A lone phenylalanine, set in a stretch of acidic residues, stood out in the binding site on the target, an AHH domain-containing protein from Gammaproteobacteria.

Target sequence: MEKDWAHLQHERKKITSQVMLQQDLETCRAENKLKDEDELFEEAHHPTCVLARNLTAVGEPKPSSIHDPHHIIPGKGRFQQVRLVVTRLALHAHGIGINDPLNGAWLPRYKNDKGHWAGSEAPAHREIHRYNYESWIVNTFSSPMLPEQAMISRLQRVKHKLLHGGYPQKIIEKKDTSWSGQS

The starting design was a minibinder of 71 residues, with two main helices lying against the target.

Starting sequence: MSAAERARLLARLETGTEGVIRNLERGEISFEVDDPSLSPEEKERRAQALLSIMLRYLRRQLAEVRAAAAQ

A model of the two together, with the target as the first chain:
Amino acid sequence: MEKDWAHLQHERKKITSQVMLQQDLETCRAENKLKDEDELFEEAHHPTCVLARNLTAVGEPKPSSIHDPHHIIPGKGRFQQVRLVVTRLALHAHGIGINDPLNGAWLPRYKNDKGHWAGSEAPAHREIHRYNYESWIVNTFSSPMLPEQAMISRLQRVKHKLLHGGYPQKIIEKKDTSWSGQS
Amino acid sequence: MSAAERARLLARLETGTEGVIRNLERGEISFEVDDPSLSPEEKERRAQALLSIMLRYLRRQLAEVRAAAAQ
């Protein structure tokens, strides 16, 4: 009897927590639709716990302790910062924030963590902190005039390619300034 | 994309690009050089070069957005 009660309370707590995460994300998205693009541009991409919480809200919880939440369109980038500003503006023109789960994917942290069942074909998060990854992103989102559904579809396609090994091999290779970022 | 959707997107892009340009010019948005091997003087020089390049790129985008909106 006491064991059954504790189990029921645990299950209720889990359902309530998920509902609150979903409500928080819905509120955040509604607010973002009303923000100017420069306001959206000021949102911090760190700490990554905001992206992680939003991924959980859409049914993508952290798969394991060796996974990091990855921003598909980087908040600032390191190598292609000028073109990434334009890419972020195109995203924010639709009211989509940098920490929206459309812009997120779970990746294993290090090369040695690759092969995990929750994305056995995925690159390591640290493996794509590179010039060529940023080239791929700025090429994929090169048009500031993408309609909203096209933006969402391209984010979903990039996410699928990252998680299932369909990404260009170049993104895990050393810097190549002659590569346009094409798939 | 409908003509109405195109017009809304161009208007948002114009406003957003203008806003980011303004905030960069006022120093309200800045980009830091994330390279610990560089001296503070080298970091500042690169940050100023990046700022200059970024403003030129964004001003070109603004002109293109405005031209597209006039069509």

Every structure and effect reported here came from computation rather than measurement. Each mutant was made from the best design so far, called the incumbent, and compared with it. All replacements were in the binder.

## Mutant 1: G19H

G19, in the binder's first helix, only grazed the target's D38. Once G19H was made, the binder was predicted to grip the target about as tightly as the incumbent did. The histidine packed against D38, but the added contact apparently brought no net benefit. The starting design remained the incumbent.

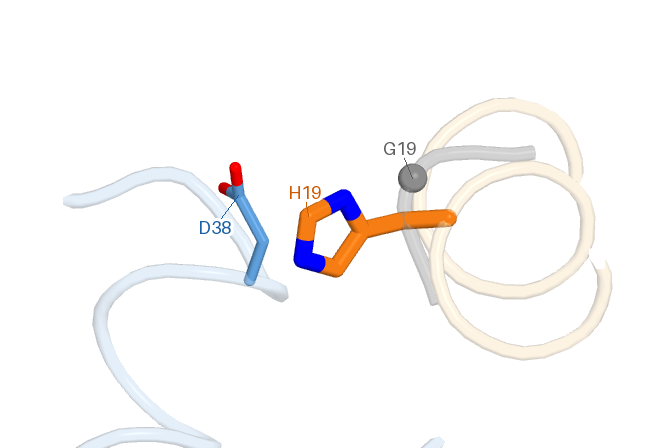
G19H beside the target's D38, with the old side chain in gray, the new one in orange and target residues in blue. Throughout, dashed lines are the polar contacts of just the one model drawn; the text follows the consensus of the predictions, so the two can differ.

## Mutant 2: M54V

M54V shortened a side chain in the second helix that rested on the target's V82 and V85. In a word, the predicted effect was neutral. Valine kept the contact with V82 and gave up V85, which suggested that reaching V85 from this position was not essential. The incumbent kept its methionine.

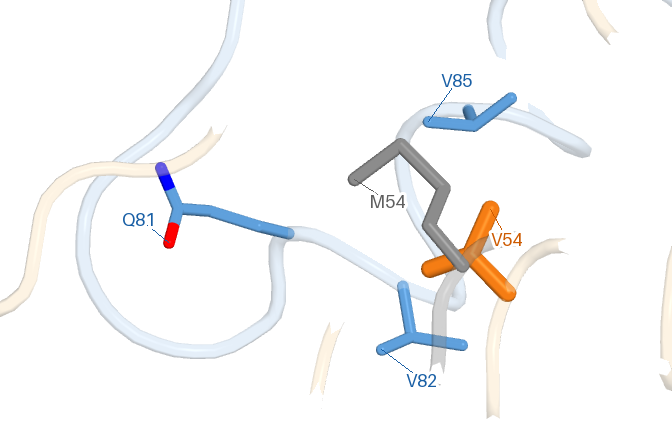
M54V with the target's Q81, V82 and V85.

## Mutant 3: L9Y

L9Y put an aromatic ring in the first helix, where leucine had packed against the target's H94 and M145. Relative to the incumbent, this mutant was predicted to bind worse. It could not be placed on the target with confidence, so no contacts were available to explain the result. Tyrosine may have been too bulky or too polar for the spot, and L9 stayed.

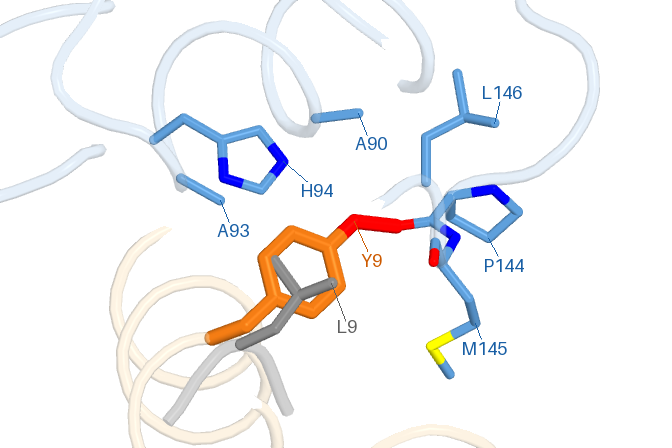
L9Y with the target's A90, A93, H94, P144, M145 and L146.

## Mutant 4: T15R

T15, in the first helix, had no lasting contact with the target. With T15R, the design ranked far above the incumbent in predicted binding. The arginine formed a salt bridge with the target's D36, part of an acidic run that continued through E37 and D38. A long, positively charged side chain presumably reached a partner that the short, neutral threonine could not use. T15R was carried forward in the new incumbent.

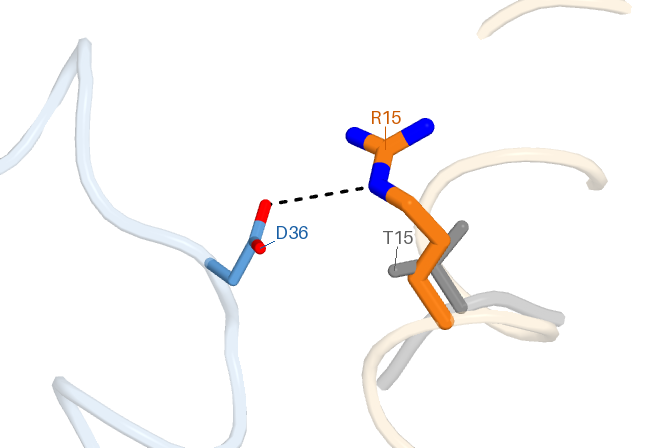
T15R with the target's D36.

## Mutant 5: L50V

L50V changed a leucine in the second helix that only brushed the target's Q81 and V82. The computed affinity fell far below the incumbent's. Valine retained a faint contact with Q81 alone, a difference too small to explain so large a drop. Its branched side chain is less suited to helices and might have disturbed the binder's own structure. The leucine was retained.

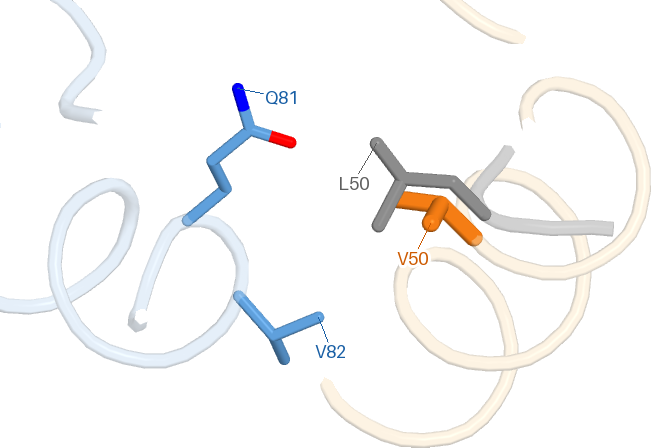
L50V with the target's Q81 and V82.

## Mutant 6: F31L

F31 sat in the loop after the binder's first helix and lay against the target's K76, Q81 and V85. Once F31L was made, the binder was expected to hold the target far more loosely than the incumbent did. Leucine made only glancing contact with Q81. The likely cost was the loss of the ring's packing with nothing gained elsewhere, and the replacement was dropped.

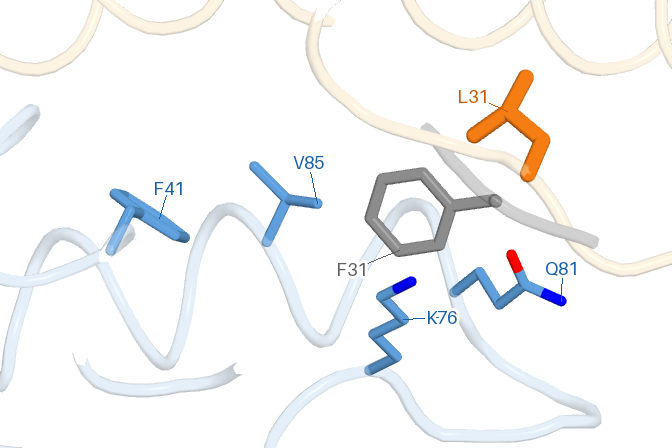
F31L with the target's F41, K76, Q81 and V85.

## Mutant 7: D34L

D34L removed a negative charge from the same loop, where aspartate had formed a salt bridge with the target's R78. The prediction, put in one word, was worse. Leucine hardly met R78 and could not pair with its charge, so the missing salt bridge was the probable cause. D34 stayed in place.

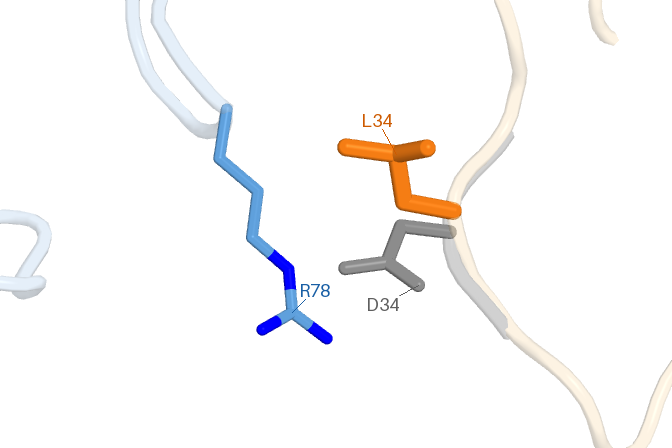
D34L with the target's R78.

## Mutant 8: R12L

R12L replaced an arginine in the first helix that donated hydrogen bonds to the target's backbone at K35, H92 and A93. It also packed against the target's E37 and A93 and formed a salt bridge with E37. Compared with the incumbent, the mutant was expected to bind far worse. No reliable pose emerged for it. A leucine side chain can supply neither hydrogen bonds nor charge, so the binder had plausibly lost an anchor. The incumbent was unchanged.

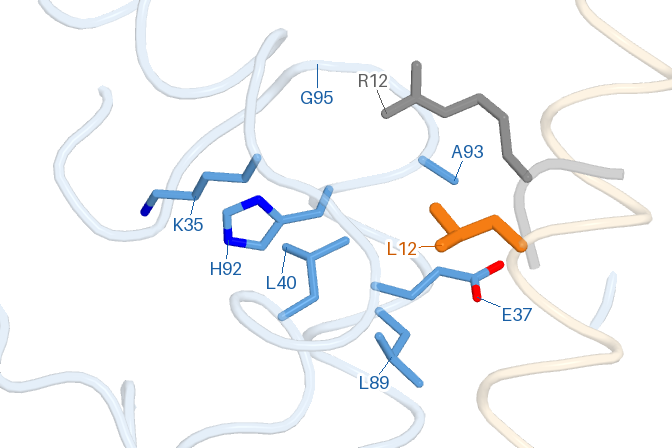
R12L with the target's K35, E37, L40, L89, H92, A93 and G95.

## Mutant 9: F31T

F31T put a small polar residue in place of the loop phenylalanine that contacted the target's K76, Q81 and V85. With it, the design ranked below the incumbent in modelled binding. Threonine found no stable contact, and the binder's neighbouring S30 lost its backbone hydrogen bond to K76. As with leucine, uncompensated loss of packing seemed responsible, although the contacts did not explain why threonine cost less. The replacement was not kept.

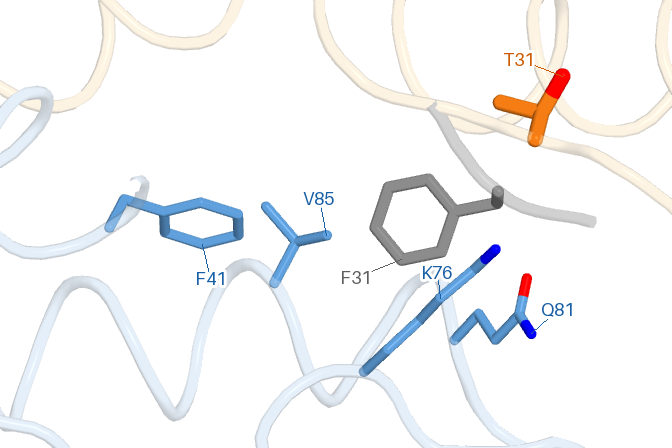
F31T with the target's F41, K76, Q81 and V85.

## Mutant 10: R12L and I53F

This mutant combined R12L with I53F. R12 had bonded to the target's E37 and to its backbone at K35, H92 and A93, while I53, in the second helix, just skimmed the target's V82. Predicted affinity was much lower than the incumbent's.

The binder shifted on the target. L12 settled against the target's D36, E37 and L40, and F53 had no consistent partner. The binder's M1 moved from the target's P147 to H94, and its L9 came away from H94 and M145. The target's K33 gained a salt bridge to the binder's E5 and a backbone hydrogen bond from its R8. These new contacts apparently could not make up for the arginine, whose replacement alone had already been costly. The effect of I53F could not be separated, and neither replacement was kept.

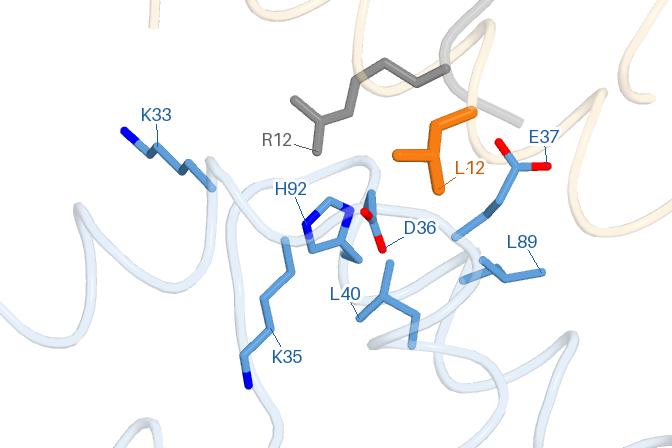
R12L with the target's K33, K35, D36, E37, L40, L89 and H92.

## Mutant 11: I53E

I53E exchanged the second-helix isoleucine, in marginal contact with the target's V82, for an acidic residue. Once it was made, the modelled grip was tighter than the incumbent's. Glutamate packed against V82, and the binder's L50 now rested on the target's Q81. Closer packing may have accounted for the gain. The negative charge might also have suited a region containing the target's R78 and R83, but E53 formed no salt bridge. This mutant became the incumbent, carrying T15R and I53E.

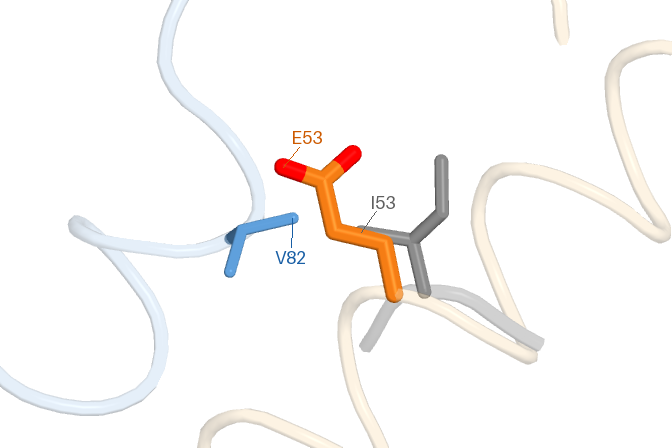
I53E with the target's V82.

## Mutant 12: F31P and Q61F

F31P and Q61F were made together. In the incumbent, the loop's F31 lay against the target's F41, K76, Q81 and V85, and Q61 in the second helix touched the target's V86. One word summed up the prediction for the pair: better.

Proline only grazed Q81, whereas F61 packed against both V86 and the target's P144. The binder's T17, E32 and A68 gained packing with the target's L89, K76 and M145, respectively, while its L50 no longer packed against Q81. Since other replacements of F31 had hurt, the added hydrophobic contact may have outweighed a loss in the loop, or proline may have stiffened the loop in a useful shape. Neither replacement was tested alone, so neither could take the credit. Both passed into the new incumbent.

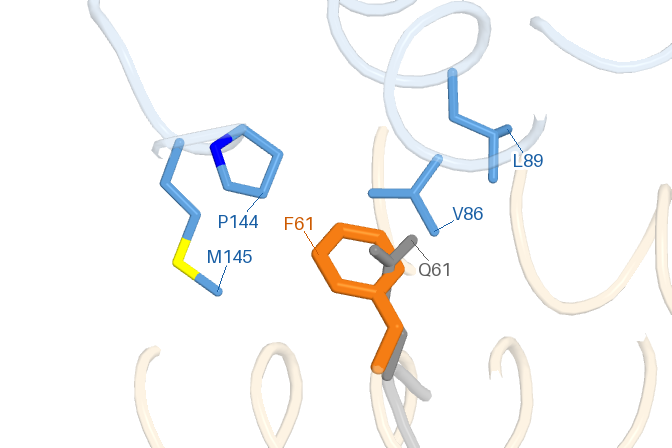
Q61F with the target's V86, L89, P144 and M145.

## Mutant 13: G16M

G16M added a long side chain to the first helix, where glycine had scarcely reached the target's E37 and L89. Relative to the incumbent, the mutant was predicted to bind about the same. Methionine packed against the target's E37, H92 and A93. The binder's L13 and F61 also gained contact with L89, and its N23 formed a hydrogen bond to the target's D38. However, the binder's R12 lost its hydrogen bonds to the backbone of H92 and A93. Gains and losses seemed to cancel, and G16 stayed.

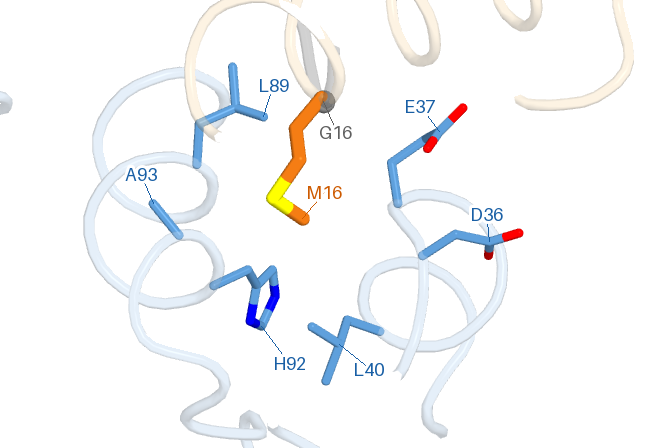
G16M with the target's D36, E37, L40, L89, H92 and A93.

## Mutant 14: E32V

The binder's loop residue E32 packed against the target's K76, formed a salt bridge with it and made a backbone hydrogen bond to the target's Q81. With E32V, the design ranked alongside the incumbent in computed binding. The salt bridge disappeared, but the backbone bond survived, and both V32 and the binder's D34 packed against the target's R78. That packing may have offset the lost charge pair. The replacement was not carried forward.

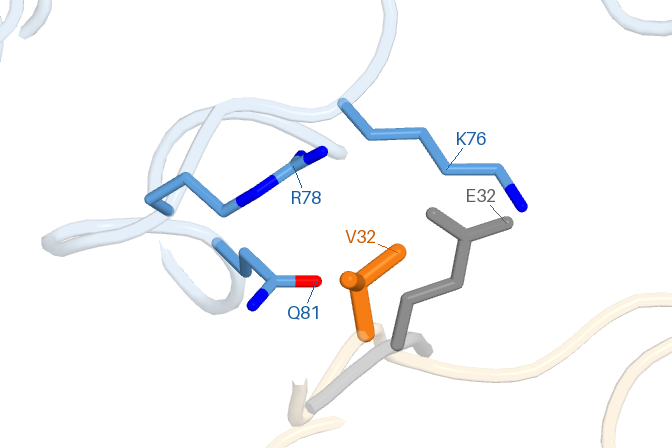
E32V with the target's K76, R78 and Q81.

## Mutant 15: F61I

F61I removed the second-helix ring that lay against the target's V86 and P144. Predicted affinity was lowered relative to the incumbent. Isoleucine touched the same residues, so the contacts alone did not explain the drop. The broader phenylalanine may have covered that hydrophobic surface more fully, and it was retained.

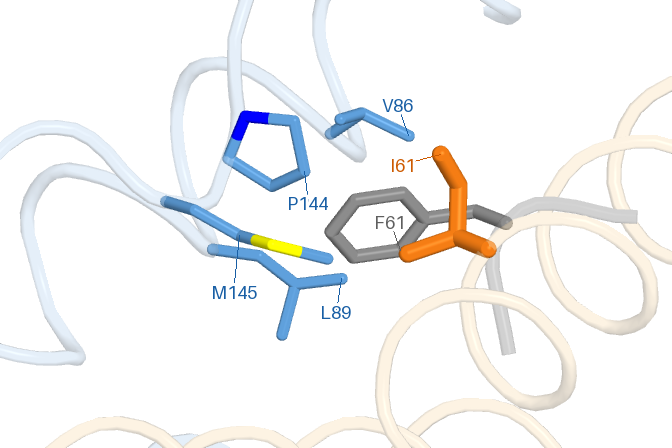
F61I with the target's V86, L89, P144 and M145.

## What the target wanted

The best design overall was mutant 12, which carried T15R, F31P, I53E and Q61F. It ranked far above the starting design, and its interface was predicted with confidence.

Final sequence: MSAAERARLLARLERGTEGVIRNLERGEISPEVDDPSLSPEEKERRAQALLSEMLRYLRRFLAEVRAAAAQ

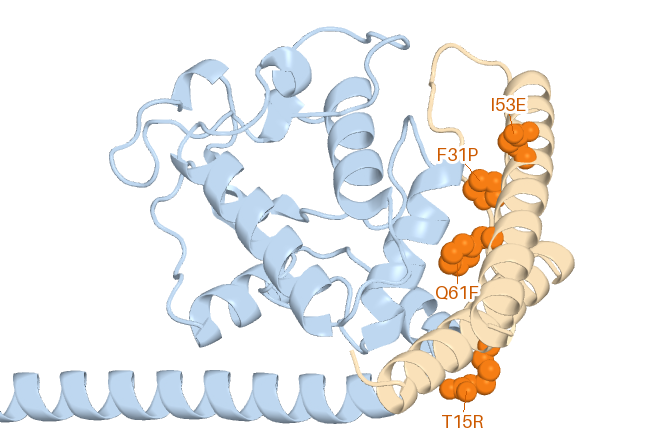
The whole final complex, with the target in pale blue, the binder in pale orange and the side chains that differ from the start as orange spheres.

The predictions favored arginines at binder positions 12 and 15, facing the target's acidic stretch, with R12 bonding to the target's backbone and R15 pairing with D36. In the binder's loop they favored aspartate at 34 opposite the target's R78, while the charge at 32 was dispensable. Along the target's hydrophobic surface, from V82 to M145, they preferred leucine to tyrosine at binder position 9, leucine to valine at 50, glutamate to isoleucine at 53 and phenylalanine to isoleucine at 61.

The computed results argued against putting leucine in place of the binder's R12 or D34, and against trading F31 for leucine or threonine. Proline at 31 was supported only together with F61. Larger side chains at binder positions 16 and 19 added contacts without improving predicted binding, and valine at 54 made little difference. Overall, the predictions favored a binder that matched the target's charged patches and covered its hydrophobic surface while keeping the hydrogen bonds of R12 intact.